Side-chain swaps in a nanobody against a DUF1476 family protein

The target, a DUF1476 family protein from Rhodobacterales: MTTFDDREAAFENKFAHDETMKFAATARACKRVALWVARCLGMGREDAENYAQNLMMDDIHEAGHSDFMARLRQDLRGRIPDADLHRKMDEELATAMDEIQSDPSLNPA

The starting nanobody, numbered sequentially along its chain: EVQLVESGGGLVQPGGSLRLSCAASDYLSSFLLIGWYRQAPGKGREFVAAIDRGGRTKYADSVKGRFTISRDNSKNTVYLQMNSLRAEDTAVYYCAALSNDYNANLYWGQGTQVTVSS

A model of the two together, with the target as the first chain:
């Protein structure tokens, strides 16, 4: 059985030659996780969009996105276990990657 | 479909200035973020500057104080004013934008070359 680190390494190797696809998948996942957290916090639509925008702007040049995840945890104040937050991020990354790879307009030859 | 067209690149001496433009085919309010990345030969793309829908700006440490991002919503255009240019600023500069929707689609321009050489 492949470890989590082996799966992450294989994912990064598959996309190593196309940084633009990695940016796209990560941006999509980050927005969706931020919107999900905003919903957990009871924000309305406009406030949720502003929340996501501010988080993504603050994280725009952060490698690894650790500050992004830390601020989500801080804002949640324990409403969601850390493990569930990380699972949501992993799910959204996998979903975003599949969507981008499956769409010819987003994955030009 | 969203298109981003960069212009304003060129050859300039160290200490010189250039202004890059990024014309978008859609209203700037349709993007949650729009900004500039650059890529030197043999290197990955690196963040340079971004501006959000509210006008808040962010800069890479390497360009802070020398580069200024701005926008003109009536022209659907974002600008990068680059002052005090150095040899290490030589790169292809790309405009990038994220759509303001659930998919957060990432769009790139084709790039404009900036060369800083004496």
């Amino acid at each position: 059985m492949t470890t989590f680190d082996d799966r992450e390494a294989a994912f990064e190797n598959k996309f190593a030659h196309d940084e633009t696809m990695k940016f796209a998948a990560t941006a999509r996942a980050c927005k969706r996780v931020a919107l999900w957290v905003a919903r957990c916090l009871g924000m309305g639509r406009e406030d949720a969009e502003n929340y996501a925008q501010n988080l993504m702007m603050d994280d725009i040049h952060e490698a690894g996105h650790s500050d992004f995840m830390a601020r989500l945890r801080q804002d949640l104040r324990g409403r969601i276990p850390d493990a569930d937050l990380h699972r949501k991020m992993d799910e959204e990354l996998a979903t975003a990657m599949d969507e981008i790879q499956s769409d010819p307009s987003l994955n030009p030859a | 479909e969203v298109q981003l067209v960069e212009s304003g690149g060129g050859l300039v001496q160290p200490g010189g200035s250039l202004r890059l433009s990024c014309a978008a085919s859609d209203y700037l309010s349709s993007f949650l973020l729009i900004g500039w990345y650059r890529q030197a030969p043999g290197k990955g793309r690196e963040f340079v500057a971004a501006i959000d829908r509210g006008g808040r700006t962010k800069y890479a440490d390497s360009v802070k104080g020398r580069f200024t991002i701005s926008r003109d919503n009536s022209k659907n255009t974002v600008y990068l004013q680059m002052n005090s240019l150095r040899a290490e600023d030589t790169a292809v500069y790309y405009c990038a934008a994220l759509s303001n929707d659930y998919n957060a689609n990432l769009y790139w321009g084709q790039g404009t070359q900036v060369t800083v050489s004496s």

Every structure and effect described here came from a computer prediction of the interface, not from measurement.

The first mutant carried N103F in CDR3. Binder N103 had rested against target R28, hydrogen bonded to it through the backbone, and also hydrogen bonded to target R32. Predicted binding was diminished relative to the starting design, which remained the baseline. F103 kept only the backbone bond, while binder A104 moved against R28. A phenyl ring cannot replace an amide as a hydrogen bonding partner, so losing R32 was the likely cost.

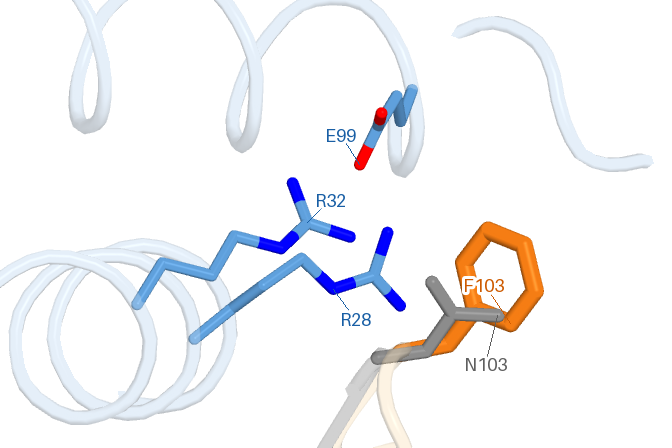
N103F beside target R28 and R32, with the old side chain in gray, the new one in orange and target residues in blue. Dashes in these pictures mark polar contacts in a single prediction; the description keeps to bonds found in a majority of the models.

Next came A50Y+R56Y+Y59G in CDR2. Binder A50 and R56 had touched target M57, and R56 had also formed a salt bridge with target D58 and a hydrogen bond to the backbone of N54. Binder Y59 had only grazed target H61. With these swaps, the binder was expected to bind far less tightly. The complex could not be modelled reliably, so no contacts were available to explain the drop.

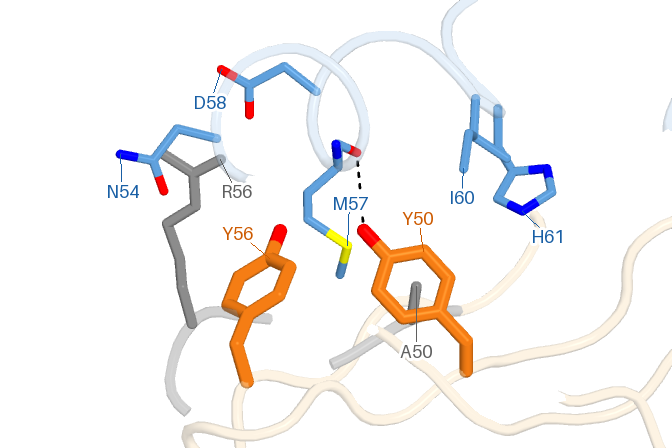
A50Y and R56Y with target N54, M57, D58, I60 and H61.

R53G+L106I changed binder R53, which had brushed target Q53, and binder L106, which had lain against target F23 and A24. The modelled interaction lost strength against the baseline. G53 made no lasting contact, I106 reached only F23, and binder A50 left target M57. Isoleucine branches closer to the backbone than leucine and may have fitted less well, although the glycine could also have contributed.

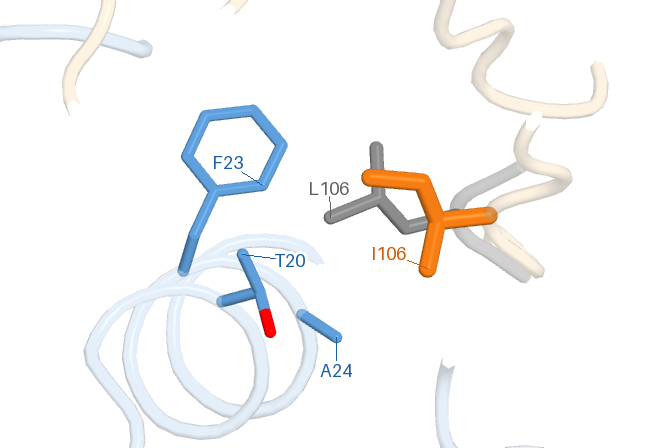
Binder L106I with target T20, F23 and A24.

R56D reversed the charge of the arginine that had reached target N54, M57 and D58. This mutant was predicted to bind less avidly than the baseline. D56 merely skimmed M57, and binder A50 lost its hold on that methionine. The probable reason was that a short, acidic side chain could neither lie along M57 nor pair with the acidic D58.

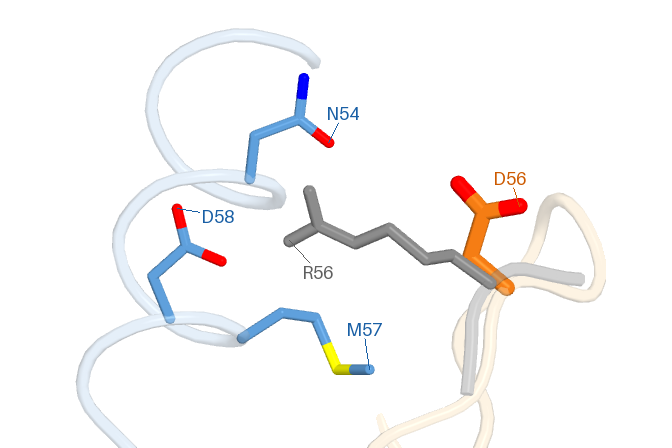
R56D with target N54, M57 and D58.

N103E returned to the asparagine that had engaged target R28 and R32. Computed binding was diminished by the swap. E103 retained the backbone bond to R28, and binder A104 settled against that arginine, but the bond to R32 disappeared. An acid might seem well suited to nearby arginines, yet no salt bridge formed, which suggested that geometry mattered more here than charge.

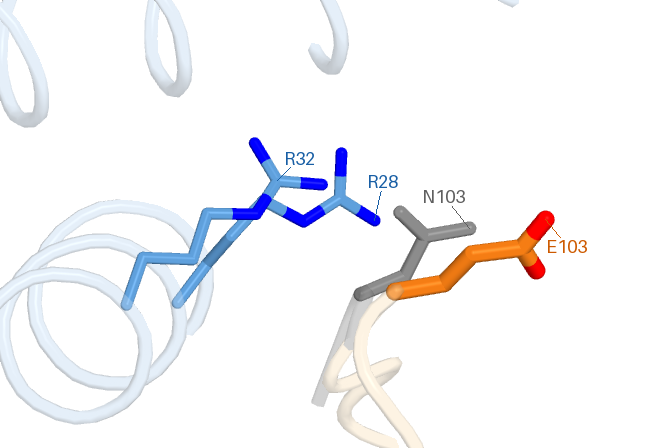
N103E with target R28 and R32.

D52Q+N103E combined that swap with a change at binder D52, which had sat against target Q53 and M57. The binder was expected to bind much less tightly, and no dependable arrangement of the complex emerged. Since N103E alone had cost less, D52Q seemed to add harm of its own, for reasons the model left open.

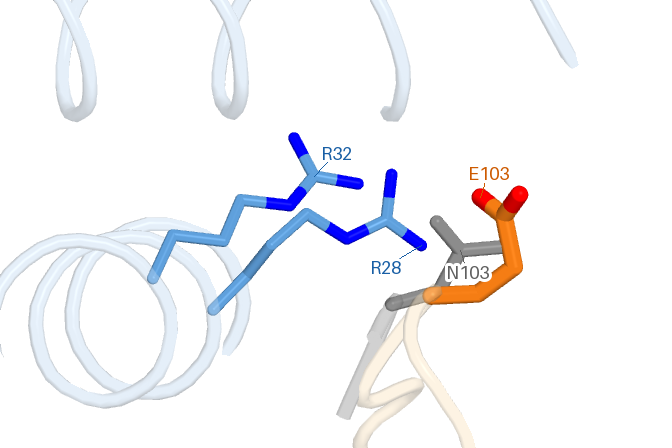
The N103E swap of D52Q+N103E, with target R28 and R32.

L32P placed proline in CDR1, where the leucine had leaned on target Q53 and M56. The predicted interaction lost strength against the baseline. P32 touched only Q53, and binder L98 left target A27, although framework R45 picked up target F23. Proline's short reach probably accounted for the loss of M56, and its rigid backbone may have disturbed the loop.

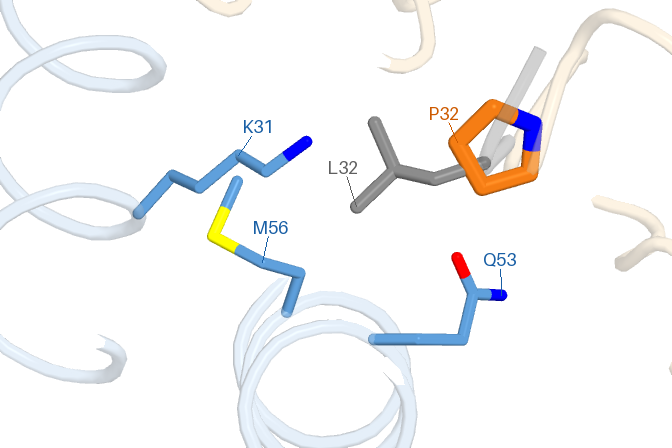
L32P with target K31, Q53 and M56.

L33Y altered the neighboring CDR1 leucine, which had contacted target M57. This mutant was predicted to bind more avidly and became the new baseline. Y33 kept M57 and extended to target I60. Meanwhile, binder A50 and R56 came away from M57, and binder K58 lost its hydrogen bond to the backbone of target D58. The larger ring apparently covered this hydrophobic patch well enough to outweigh those losses.

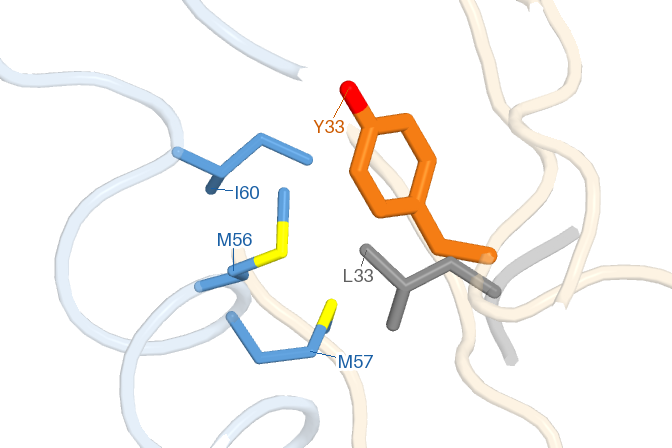
L33Y with target M56, M57 and I60.

L32V+D52Q was examined on this baseline, in which binder L32 had touched target K31, Q53 and M56, and binder D52 had touched target M57. Predicted binding was greatly diminished. V32 reached only Q53, while Q52 kept M57 and hydrogen bonded to target N54. Binder A50 regained M57, and binder K58 traded target I60 for the D58 backbone. The new polar contacts may have been poor compensation for lost packing, but the effects of the swaps could not be separated.

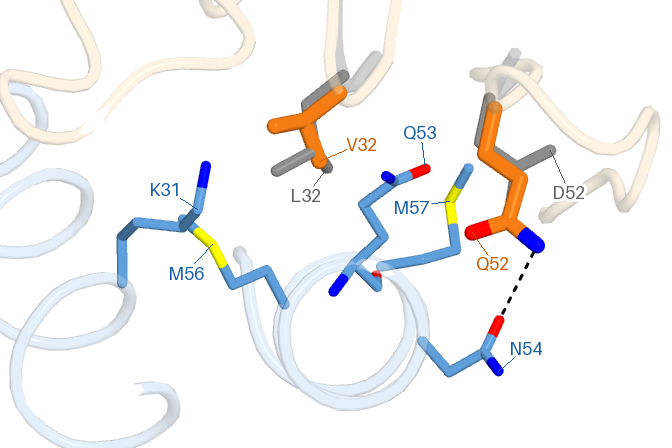
L32V+D52Q with target K31, Q53, N54, M56 and M57.

L32M+R53S+N105V changed a residue in each CDR. Binder L32 had lain across target K31, Q53 and M56, binder R53 had hardly reached Q53, and binder N105 had hydrogen bonded to target R28. With these swaps, the binder was expected to bind more tightly, and all were carried forward. M32 preserved the leucine's contacts, S53 hydrogen bonded to Q53, and V105 nestled against target L106 and P108. Binder Y107 also reached P108, whereas binder Y102 left target L35 and binder N103 lost its bond to target R32. Both the serine's bond and the valine's nonpolar contacts were plausible sources of the gain, though no swap was tested alone.

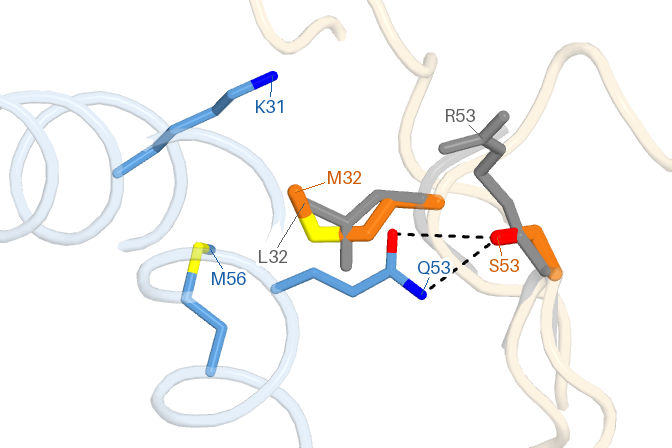
L32M and R53S with target K31, Q53 and M56.

D52E+L98F enlarged binder D52, which by then hydrogen bonded to target Q53 and touched M57, and binder L98, which rested on target A27. The modelled interaction lost much of its strength. E52 kept the aspartate's contacts and F98 added target F23. Some contacts appeared elsewhere, but binder R45 left F23, and binder V105 and Y107 both left target P108. Extra bulk at either position may have pushed the partners out of register.

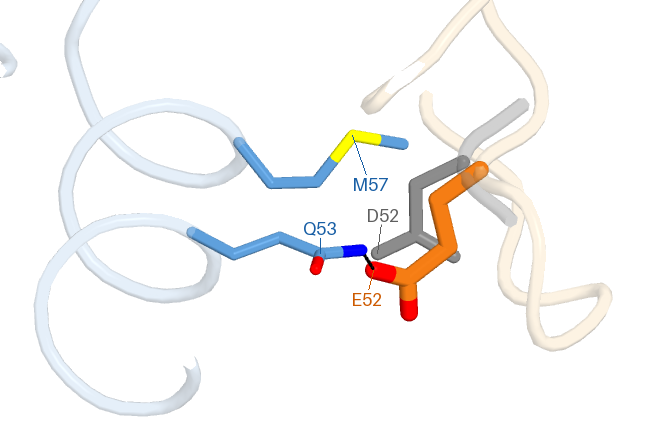
D52E with target Q53 and M57.

D52V+R56Y+L98I replaced the same residues along with binder R56, the salt bridge partner of target D58. The mutant was predicted to bind far less avidly than the baseline. Its placement on the target was too uncertain for contacts to be read. Valine could not offer the aspartate's side-chain hydrogen bond, nor tyrosine the salt bridge, but this remained a chemical guess.

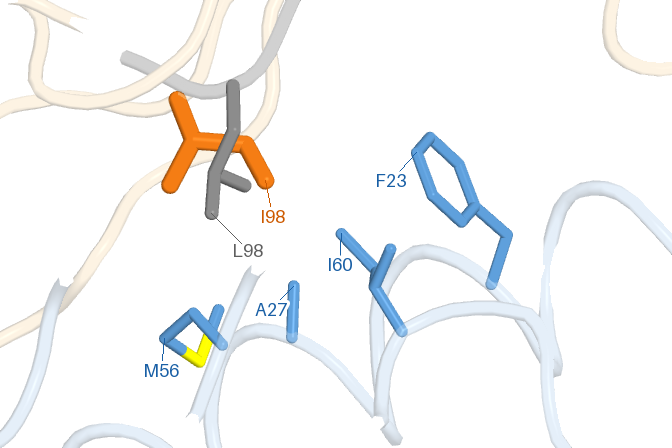
L98I with target F23, A27, M56 and I60.

N103F was then examined on the current baseline, where binder N103 had held only its backbone bond to target R28. Predicted binding was essentially unaffected, and the swap was not kept. F103 made the same bond. With the link to target R32 already gone, the asparagine presumably had little left to lose, which illustrated how the cost of a swap can depend on its background.

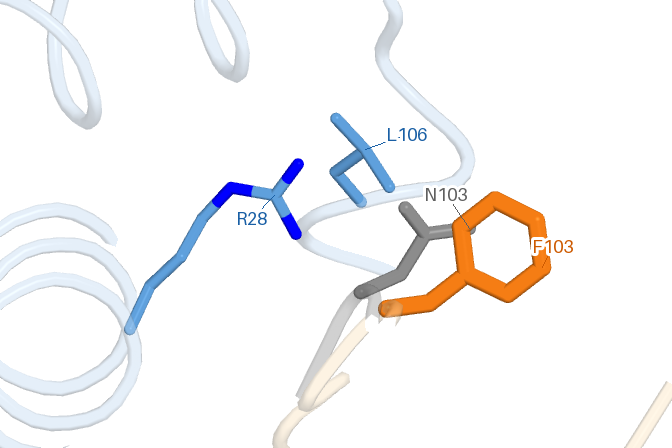
N103F with target R28 and L106.

T57S+Y102R changed binder T57 in CDR2, which had made no consistent contact, and Y102 in CDR3, which had lain against target R32. The binder was expected to bind more tightly, and both swaps entered the baseline. S57 only grazed target M57, but R102 made a backbone hydrogen bond to target R28, hydrogen bonded to target S105 and rested on target L106. Binder N100 gained a bond to target K31, binder A104 a backbone bond to R28, and binder R56 a contact with M57. In exchange, binder M32, Y33 and D52 gave up their links to target M56, M57 and Q53, respectively. The contacts pointed to arginine's long reach and polar tip, although a contribution from S57 could not be excluded.

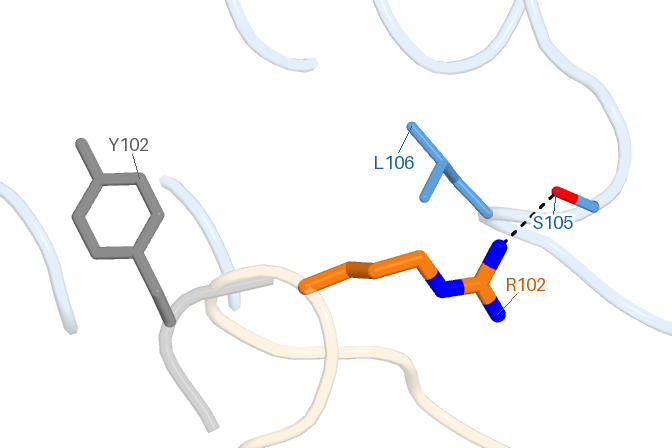
Y102R with target S105 and L106, the old binder laid onto the new pose.

G54L+N100A+N103L introduced nonpolar side chains into CDR2 and CDR3. Binder G54 had lacked a stable partner, N100 had hydrogen bonded to target K31, and N103 had lightly brushed target R28, K31, R32 and L35. The computed interaction lost a great deal of strength. L54 skimmed target N54, while A100 and L103 made backbone bonds to K31 and R28, respectively. The binder shifted, and its R102 lost target R28, S105 and L106. That loss probably mattered, but which swap caused it was unclear.

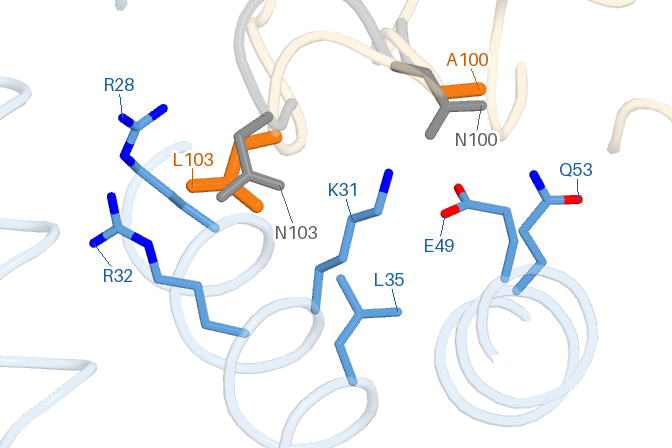
N100A and N103L with target R28, K31, R32, L35, E49 and Q53.

I51W+R56L+R102D replaced binder I51, at the fringe of target M57, binder R56, which had held target M57 and D58, and binder R102, which had held target R28, S105 and L106. This mutant was predicted to bind much less avidly. W51 and L56 scarcely met M57, and D102 ended up near the similarly charged target E49. Binder N100 and A104 lost their hydrogen bonds, though M32, Y33 and D52 recovered some packing. Charge repulsion and the loss of the arginines' contacts likely acted together.

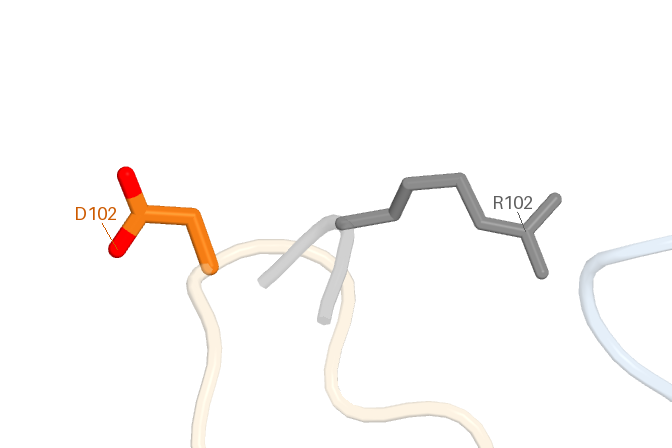
R102D, the old binder laid onto the new pose, with no target residue close enough to be drawn.

Y33G+K58R was examined next. Binder Y33 had covered target I60, and binder K58 had stretched across target M57 and I60. Predicted binding was sharply diminished, and the model found no trustworthy fit. Removing the ring was a reasonable suspect, given the earlier gain from L33Y, but the bulkier head of arginine could also have interfered.

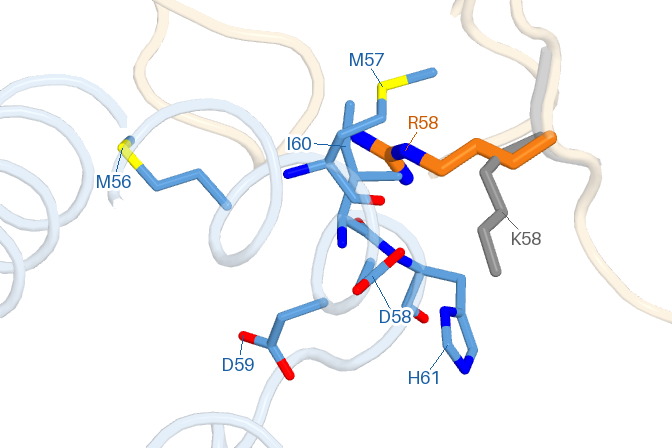
K58R with target M57, D58, I60 and their neighbors, the mutant laid onto the earlier design's pose.

Y107G removed the CDR3 ring that had rested on target P108. With this swap, the binder was expected to bind far less tightly. G107 just brushed target A109. Framework Q39 lost its hydrogen bond to target E19, and framework R45 came away from target E19 and F23, while binder M32, N100 and N103 gained contacts. The tyrosine probably both covered the proline and helped seat the framework, roles that a flexible glycine could not fill.

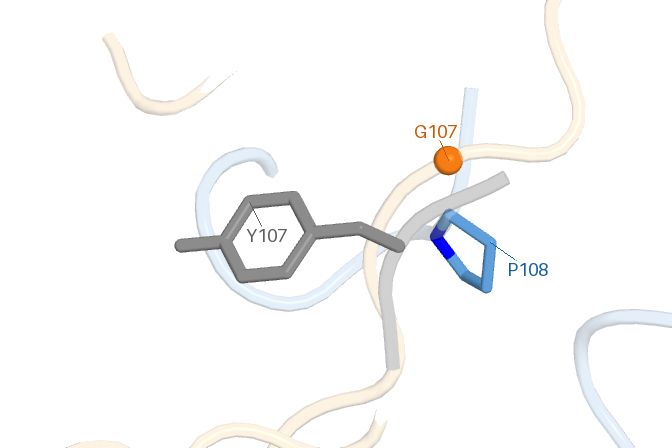
Y107G with target P108.

The best design overall was therefore L32M+L33Y+R53S+T57S+Y102R+N105V. It was predicted to bind far better than the starting nanobody, and its interface was modelled with confidence.

The final sequence: EVQLVESGGGLVQPGGSLRLSCAASDYLSSFMYIGWYRQAPGKGREFVAAIDSGGRSKYADSVKGRFTISRDNSKNTVYLQMNSLRAEDTAVYYCAALSNDRNAVLYWGQGTQVTVSS

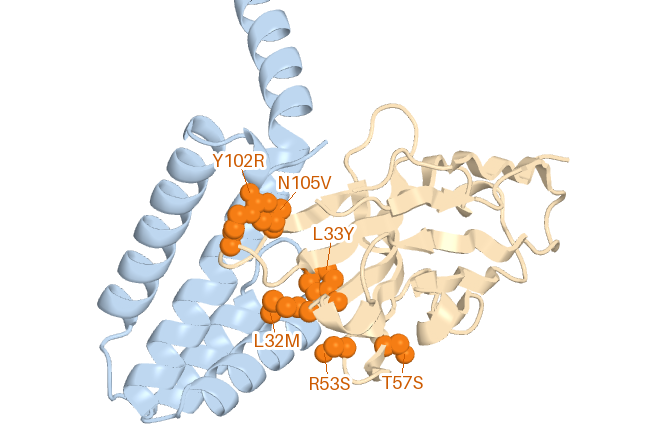
The whole final complex, with the target in pale blue, the binder in pale orange and side chains that differ from the start as orange spheres.

Taken together, the predictions favored a binder that covered the target's nonpolar patches and made polar contacts beside them. Along target Q53 to H61, they favored an aromatic ring at binder position 33, next to target I60 along with binder F47 and K58, and a long nonpolar leucine or methionine at position 32. Binder R56 supplied a positive partner for target D58. Aspartate at 52 and serine at 53 completed this region, although the evidence for them came only from combined swaps.

In CDR3, the predictions favored Y107 against target P108 and, with less certain individual credit, a small nonpolar V105, a long, basic R102 reaching target S105 and L106, and a polar N100 facing target K31. Binder Y37, R45, L106 and W108 surrounded target F23, with binder L98 on target A27 and binder Q39 bonded to target E19. The predictions disfavored an acid at binder position 56, proline at 32, glycine at 107, and replacing N103 while it still bonded to target R32. Combinations that altered binder D52 or L98, stripped the ring from 33 or put an acid at 102 also fared poorly.